The target is the ribonuclease P protein component from Coriobacteriia.

Target sequence: MQTIKSHQDFERVFTQGKRLNHPLIRMVICDCVSEGDPARVAFAAAKRLGNAVVRNRSKRVLREAARSCQLPIEGREIILFATPRTRSASPEEMREALQTLLRRARVAAPSARS

Starting antibody Fv, numbered sequentially along each chain: VH: QVQLQESGAEVMKPGASVKISCKATGYTFTDYKIEWMKQRPGGGLEYIGEIDPKDGFTYYNEKFKGKATFTADTSSNTAYMQLSSLTSEDSAVYYCARFINIIDYWGQGTTLTVSS VL: DIELTQSPATLSVTPGDSVSLSCRASQSVRIGVHWYQQKSHEPPRLLIKYAKTLESGIPSRFSGSGSGTDFTLSINSVETEDFGMYFCGQDWDYPITFGGGTKLEIK

In silico complex, binder last:
Amino acid sequence: MQTIKSHQDFERVFTQGKRLNHPLIRMVICDCVSEGDPARVAFAAAKRLGNAVVRNRSKRVLREAARSCQLPIEGREIILFATPRTRSASPEEMREALQTLLRRARVAAPSARS
Amino acid sequence: QVQLQESGAEVMKPGASVKISCKATGYTFTDYKIEWMKQRPGGGLEYIGEIDPKDGFTYYNEKFKGKATFTADTSSNTAYMQLSSLTSEDSAVYYCARFINIIDYWGQGTTLTVSS
Amino acid sequence: DIELTQSPATLSVTPGDSVSLSCRASQSVRIGVHWYQQKSHEPPRLLIKYAKTLESGIPSRFSGSGSGTDFTLSINSVETEDFGMYFCGQDWDYPITFGGGTKLEIK
Repeated sequence: MQTIKSHQDFERVFTQGKRLNHPLIRMVICDCVSEGDPARVAFAAAKRLGNAVVRNRSKRVLREAARSCQLPIEGREIILFATPRTRSASPEEMREALQTLLRRARVAAPSARS
Repeated sequence: QVQLQESGAEVMKPGASVKISCKATGYTFTDYKIEWMKQRPGGGLEYIGEIDPKDGFTYYNEKFKGKATFTADTSSNTAYMQLSSLTSEDSAVYYCARFINIIDYWGQGTTLTVSS
Repeated sequence: DIELTQSPATLSVTPGDSVSLSCRASQSVRIGVHWYQQKSHEPPRLLIKYAKTLESGIPSRFSGSGSGTDFTLSINSVETEDFGMYFCGQDWDYPITFGGGTKLEIK
């Protein structure tokens, strides 16, 4: 899974993307603008969510949800933000949350793995 | 041209309910969330919450849960906020605003006065 | 909730003066701070987005800077139309929050 690695790329997606909320995940989604740009994803947890252990657990939960929904999505850059409820949500709840957000963003459902 | 037109000023008695409307023109209503804010005399702005008109998803600031209720009517491109059990603390100007990744356009505001 | 503290509360100046308004967040909001102007009896108007980007149609005498917790709105050579209230707001984390405002008034 390719990730957004530079500070500048993260901020570009954050400032230009569409933002969608769910109780378990907040999502920012942006079209890739250049030919050959890789589809990428980033995971964020704000400091108010807790100490480093809590934040790292929340990011791990987000990564698992992204994997189960086959992120990254071609042509898209996505940031997933944890909420206070992220770290204690079940894998199935997280998968369903992300699927809902992708549908609300008008992105084709990514769950069709053969 | 983007415009958010709110309903007119309201004078209400304590205990009543009021429904404020916010009609959107000049853009695709379902592509943007609608944010609601409260501004009391003295100027401070408070965020009440938001609605996504595409599917009716709502988020409420915990401070306003039970006080405010959001709906949206995509056939008329209008968002609504209902305020219940009014008290004098609800006297304020209420704004709707458009959001996709920032609050970029605000309605003109609806003045609500709650008095006996 | 992330608190935004604006200072000063009031700034009295003569047209032609240059001023800076401060906004401090209780925890990092990265660049997720925006500046709004509100004149008497009007809704807020967006001036600066994402700490430093000037909104279309806003005069270049306005500028913004900062990241993380400390943000500044600067007005170079204040004009009479600039008097009013200035708010910062953050949308990095929910709920969205606003500062208490700085009143820019004529001396």

All structures, and the effect of every mutation, are inferred from computational predictions rather than measured.

VH F57D with VL D91S comes out far behind the starting design in the prediction. In that design, VH Phe57 lies against target Asn21, His22, Pro23 and Arg104, while VL Asp91 holds target Arg19 through a salt bridge and a backbone hydrogen bond. The mutant cannot be placed reliably, and losing either the ring or the charge could be responsible. The starting design remains the template, the best design so far, from which each mutant is made.

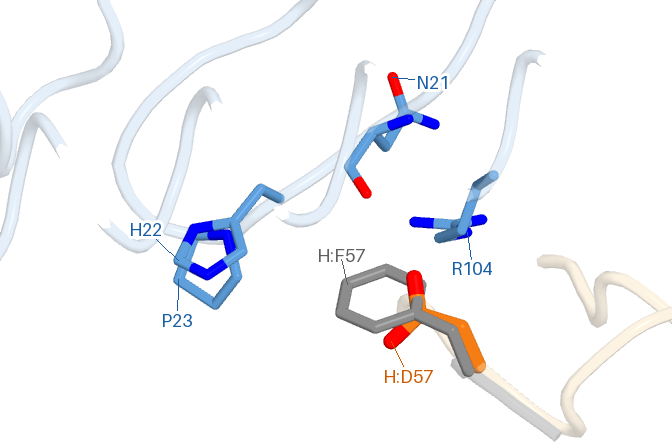
VH F57D is shown with target Asn21, His22, Pro23 and Arg104, with the old side chain gray, the new one orange and target residues blue. Dashes in these pictures mark polar contacts in a single prediction; a bond that most other predictions lack is treated as absent in the text.

VH N101Y with VL D93S is predicted to impair binding severely. VH Asn101 in CDR-H3 hydrogen bonds to the backbone of target Thr15 and Gly17, and VL Asp93 in CDR-L3 forms a salt bridge with target Arg48. No dependable pose emerges, but tyrosine may be too large to replace the short amide, and serine lacks the charge.

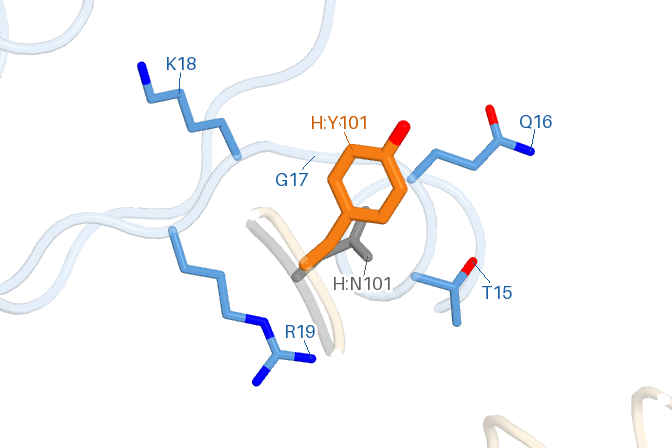
VH N101Y is overlaid on the template pose beside target Thr15 to Arg19.

The mutant carrying VH K54F and VH N101H falls far behind in the prediction. VH Lys54 in CDR-H2 rests against target Arg104 and Arg106, close to the latter's like charge. Any relief of that repulsion is apparently outweighed, whether by a poorly fitting phenylalanine or by loss of the VH Asn101 hydrogen bonds.

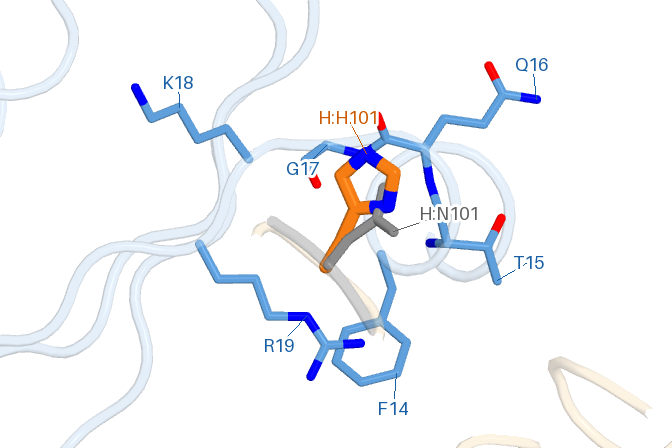
VH N101H is overlaid on the template pose beside target Phe14 to Arg19.

Combining VL I31N with VL Y94S greatly impairs predicted binding. VL Ile31 in CDR-L1 touches target Glu11, while VL Tyr94 in CDR-L3 lies against target Asn21 and Arg26 and hydrogen bonds through its backbone to target Arg48. The small polar replacements probably give up useful packing, although their effects cannot be separated.

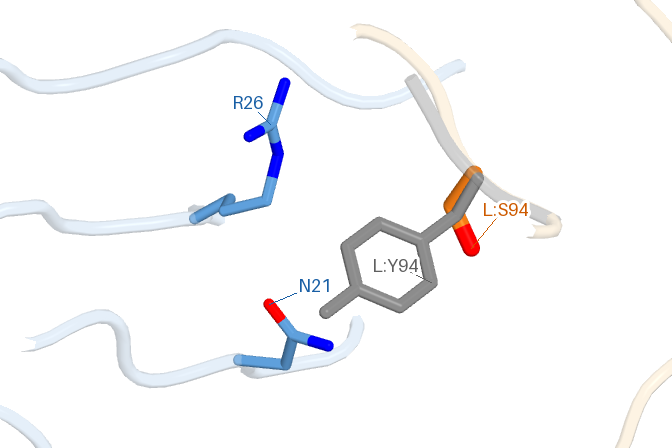
VL Y94S is overlaid on the template pose near target Asn21 and Arg26.

VL D91T with VL D93S comes out far behind in the prediction. The two template aspartates pair with target Arg19 and Arg48, respectively. Hydroxyl groups can hydrogen bond to arginine but cannot balance its charge, which suggests that at least one of these salt bridges matters.

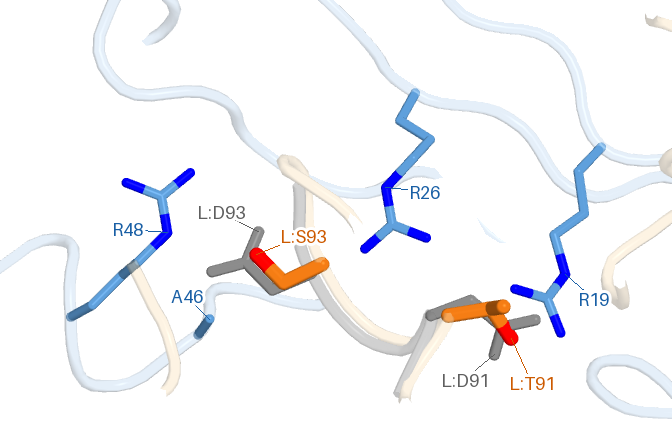
VL D91T and VL D93S are overlaid on the template pose with target Arg19, Arg26, Ala46 and Arg48.

VH F99M leaves predicted binding essentially unchanged. Methionine in this CDR-H3 position lies against target Arg19 as phenylalanine does, so an aromatic ring seems unnecessary. Nearby, VL Asp91 gains packing against that arginine and VL Tyr50 loses its hydrogen bond to it. The template keeps VH Phe99.

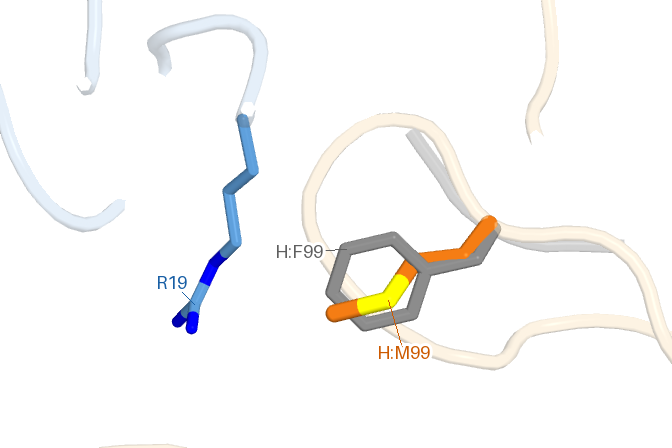
VH F99M is shown with target Arg19.

With VL D93N and VL Y94H, predicted binding is strongly impaired. Asparagine preserves the shape of aspartate but not its salt bridge to target Arg48, and histidine offers target Asn21 and Arg26 a smaller, more polar ring. The pose is too uncertain to show which difference counts.

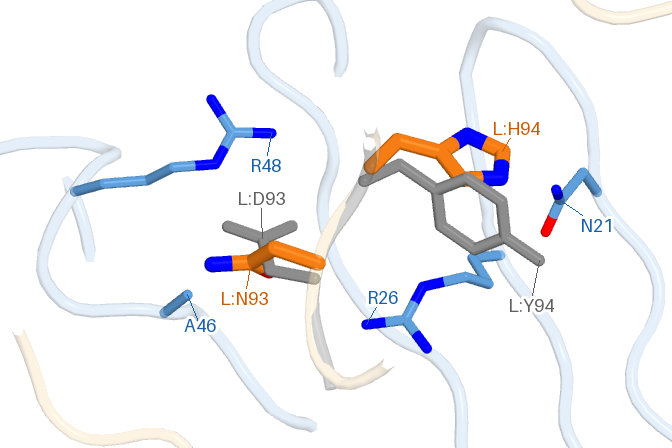
VL D93N and VL Y94H are overlaid on the template pose with target Asn21, Arg26, Ala46 and Arg48.

The prediction puts VL I31L with VL D93N far behind the template. The charge facing target Arg48 is again removed, and the side chain touching target Glu11 branches differently. Every mutant lacking VL Asp93 fares badly, consistent with a need for the acid, but each also carries a second mutation.

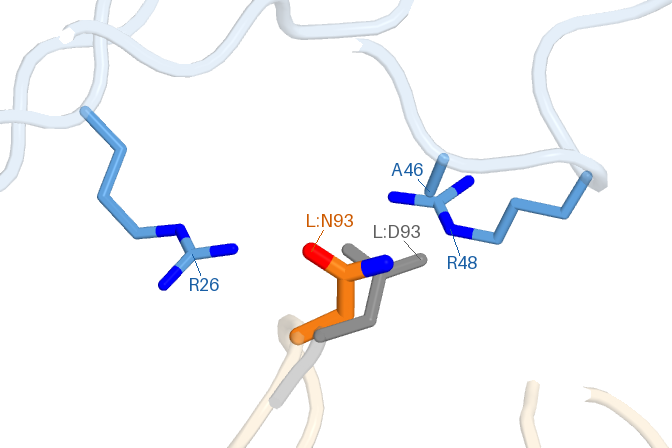
VL D93N is overlaid on the template pose near target Arg26, Ala46 and Arg48.

VL W92F with VL Y94R is predicted to impair binding greatly. VL Trp92 sits on an aromatic patch formed by target Phe10, Phe14 and Phe81, which a smaller ring may cover less fully. Arginine at VL position 94 would bring positive charge near target Arg26 and Arg48, a plausible cost that this pair does not isolate.

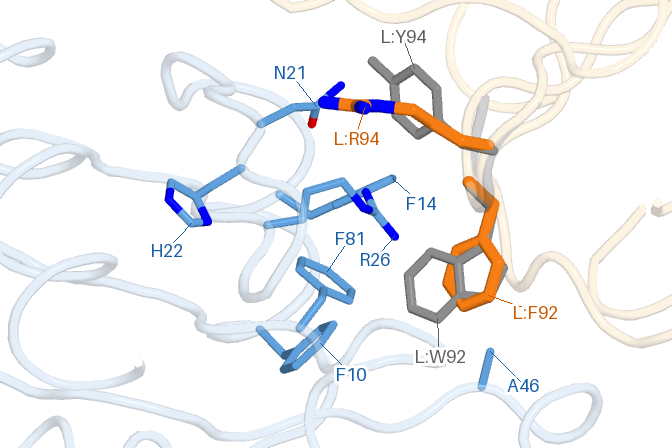
VL W92F and VL Y94R are overlaid on the template pose with target residues including Phe10, Phe14, Asn21, Arg26 and Phe81.

VL I31H comes out far behind in the prediction. The template isoleucine leans on target Glu11, on a helix, and this single mutation is enough to leave the complex without a reliable pose. The site may prefer a compact aliphatic group to a polar ring, though that modest contact hardly explains so large an effect.

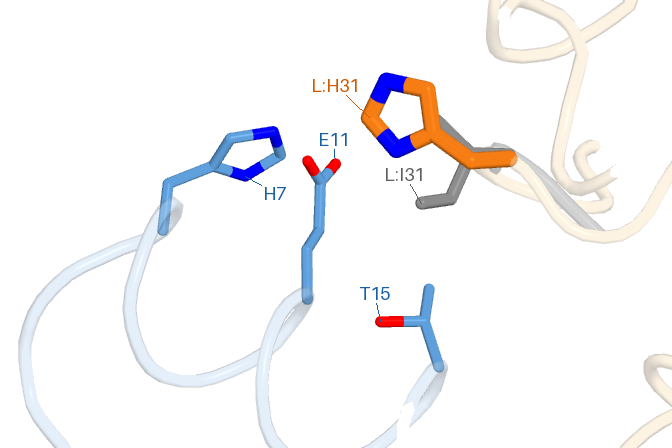
VL I31H is overlaid on the template pose near target His7, Glu11 and Thr15.

Pairing VH K54W with VL I31H severely impairs predicted binding. Tryptophan would put a bulky ring where lysine meets target Arg104 and Arg106. Because VL I31H is already very damaging alone, the result shows only that the tryptophan does not rescue it.

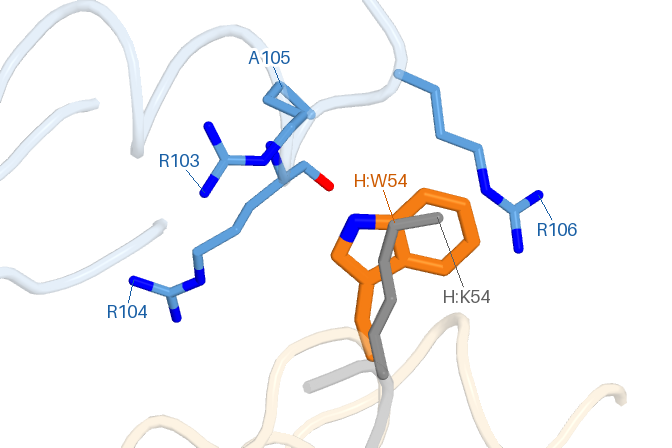
VH K54W is overlaid on the template pose beside target Arg103 to Arg106.

VH N101R with VL I31L lands far behind in the prediction. A long cationic side chain probably cannot reproduce the hydrogen bonds from VH Asn101 to the target backbone, and it would lie near target Lys18 and Arg19. Altered packing of the leucine against target Glu11 may also contribute.

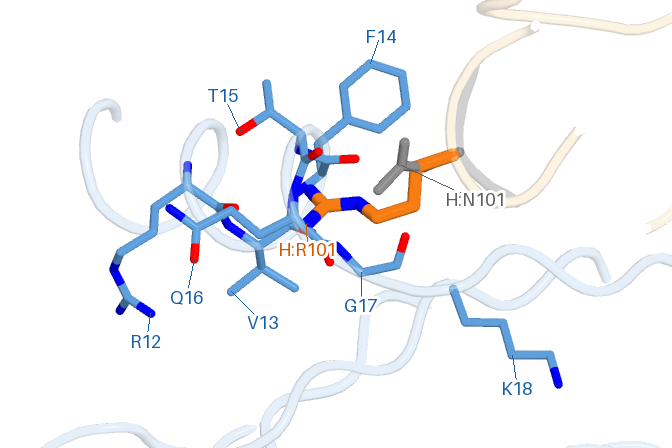
VH N101R is overlaid on the template pose beside target Arg12 to Lys18.

VH F99W is predicted to impair binding sharply. Phenylalanine and methionine both fit against target Arg19, whereas tryptophan yields no trustworthy pose. The likely reason is limited room for the larger indole beside an arginine that several binder residues surround.

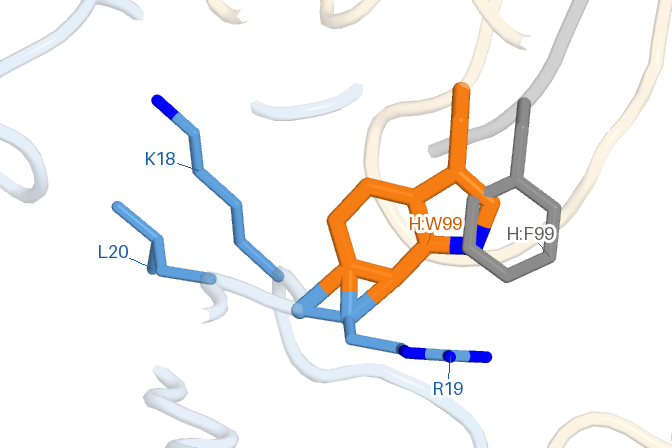
VH F99W is shown with target Lys18, Arg19 and Leu20.

Together, VH D31E and VL Y50H come out far behind in the prediction. VH Asp31 in CDR-H1 forms a salt bridge with target Arg106, while VL Tyr50 in CDR-L2 covers target Phe14 and Thr15 and hydrogen bonds to target Arg19. Glutamate lengthens one side chain and histidine shortens the other, so either could misplace a polar group.

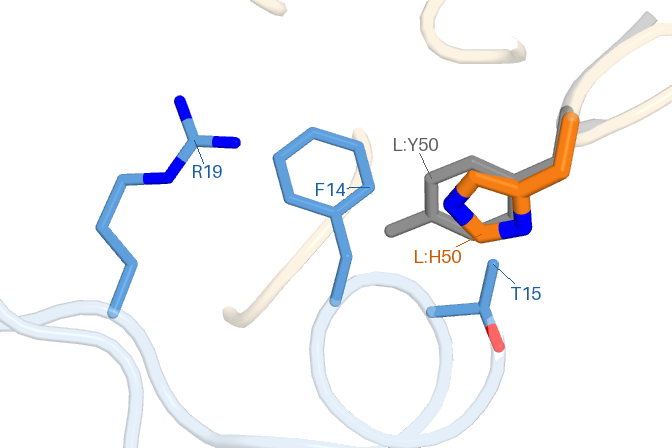
VL Y50H is shown with target Phe14, Thr15 and Arg19.

VL Y50E markedly impairs predicted binding, leaving the mutant far behind the template. Glutamate could in principle pair with target Arg19, but it has no ring to lay against target Phe14 and Thr15. The shape and reach of tyrosine appear more valuable here than an added negative charge.

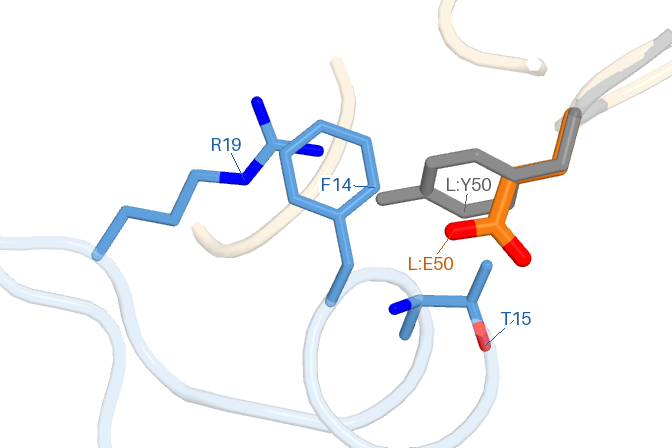
VL Y50E is overlaid on the template pose near target Phe14, Thr15 and Arg19.

For VL W92Y with VL Y94R, the prediction is a large impairment of binding. Tyrosine brings a hydroxyl to the target's phenylalanine patch, and arginine again replaces the ring beside target Asn21 and Arg26. Both mutants containing VL Y94R fare poorly, which casts suspicion on it, although both also lose VL Trp92.

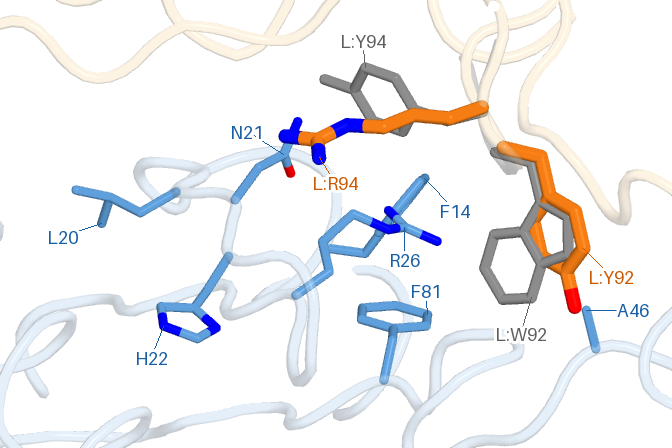
VL W92Y and VL Y94R are overlaid on the template pose with target residues including Phe14, Asn21, Arg26 and Phe81.

VL G32A comes out ahead in the prediction. Glycine in this CDR-L1 position only grazes target Phe14, whereas alanine packs against it, probably filling a small hydrophobic gap with its methyl group. The gain comes even though target Arg48 loses its contacts with VL Gln27 and its hydrogen bond to the VL Tyr94 backbone. This mutant becomes the template.

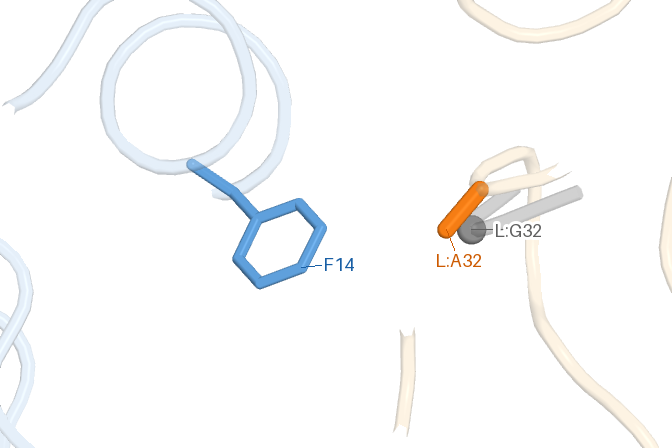
VL G32A is shown with target Phe14.

Adding VH I100W and VL W92F to the new template is predicted to improve binding. Like the isoleucine, VH Trp100 lies against target Lys18 and makes a backbone-to-backbone hydrogen bond with target Arg19, and its broad indole may suit the lysine's aliphatic stem and charge better. VL Phe92 retains contact with target Phe14 but gives up target Phe10 and Phe81 and the backbone hydrogen bond to target Arg26. Elsewhere, VH Asp52 gains packing against target Arg104 and VL Gln27 regains it against target Arg48, while hydrogen bonds from VH Lys33 to the target Arg19 backbone and from VL Tyr94 to target Asn21 disappear. The contacts do not clearly explain the gain, and neither mutation can be credited alone, but tolerance of VL Phe92 here further implicates VL Y94R in the earlier loss. Both mutations are kept.

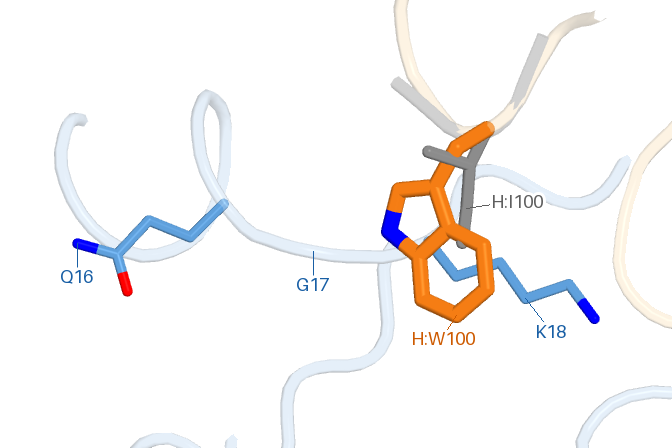
VH I100W is shown with target Gln16, Gly17 and Lys18.

The best design overall carries VH I100W, VL G32A and VL W92F, and comes out far ahead of the starting design in the prediction.

Final sequence: VH: QVQLQESGAEVMKPGASVKISCKATGYTFTDYKIEWMKQRPGGGLEYIGEIDPKDGFTYYNEKFKGKATFTADTSSNTAYMQLSSLTSEDSAVYYCARFWNIIDYWGQGTTLTVSS VL: DIELTQSPATLSVTPGDSVSLSCRASQSVRIAVHWYQQKSHEPPRLLIKYAKTLESGIPSRFSGSGSGTDFTLSINSVETEDFGMYFCGQDFDYPITFGGGTKLEIK

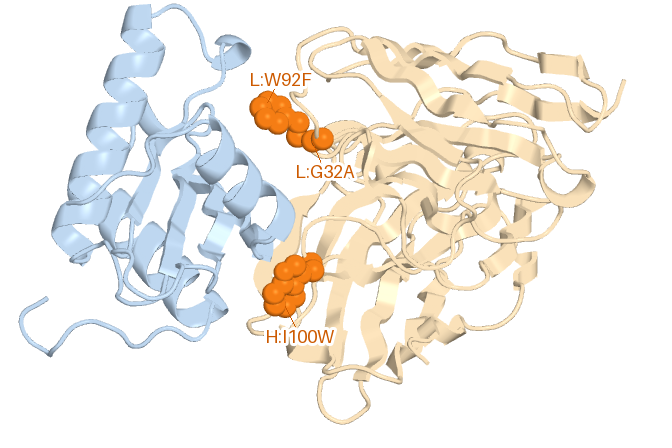
The whole final complex is shown with the target pale blue, the binder pale orange and the side chains that differ from the start as orange spheres.

The predictions favor a binder that meets this target's arginines with acidic side chains: VL Asp91 at target Arg19, VL Asp93 at target Arg26 and Arg48, VH Asp52 and Asp55 at target Arg104, and VH Asp31 at target Arg106. Support for these comes from modelled contacts and, for some, double mutants. The same kind of evidence supports the short amide of VH Asn101 against the target backbone and the rings of VH Phe57 and VL Tyr94 around target Asn21.

Along the target helix bearing Glu11, Phe14 and Thr15, the predictions favor close nonpolar packing, with isoleucine at VL 31, alanine at VL 32 and tyrosine at VL 50. Phenylalanine at VL 92 is favored in combination with tryptophan at VH 100, which lies against target Lys18, and VH 99 accepts phenylalanine or methionine beside target Arg19. The clearest choices to avoid are tryptophan at VH 99, histidine at VL 31 and glutamate at VL 50. With less certainty, the predictions also argue against neutralizing the CDR-L3 aspartates, enlarging VH Asn101 or replacing VL Tyr94, particularly with a positive charge facing this basic surface.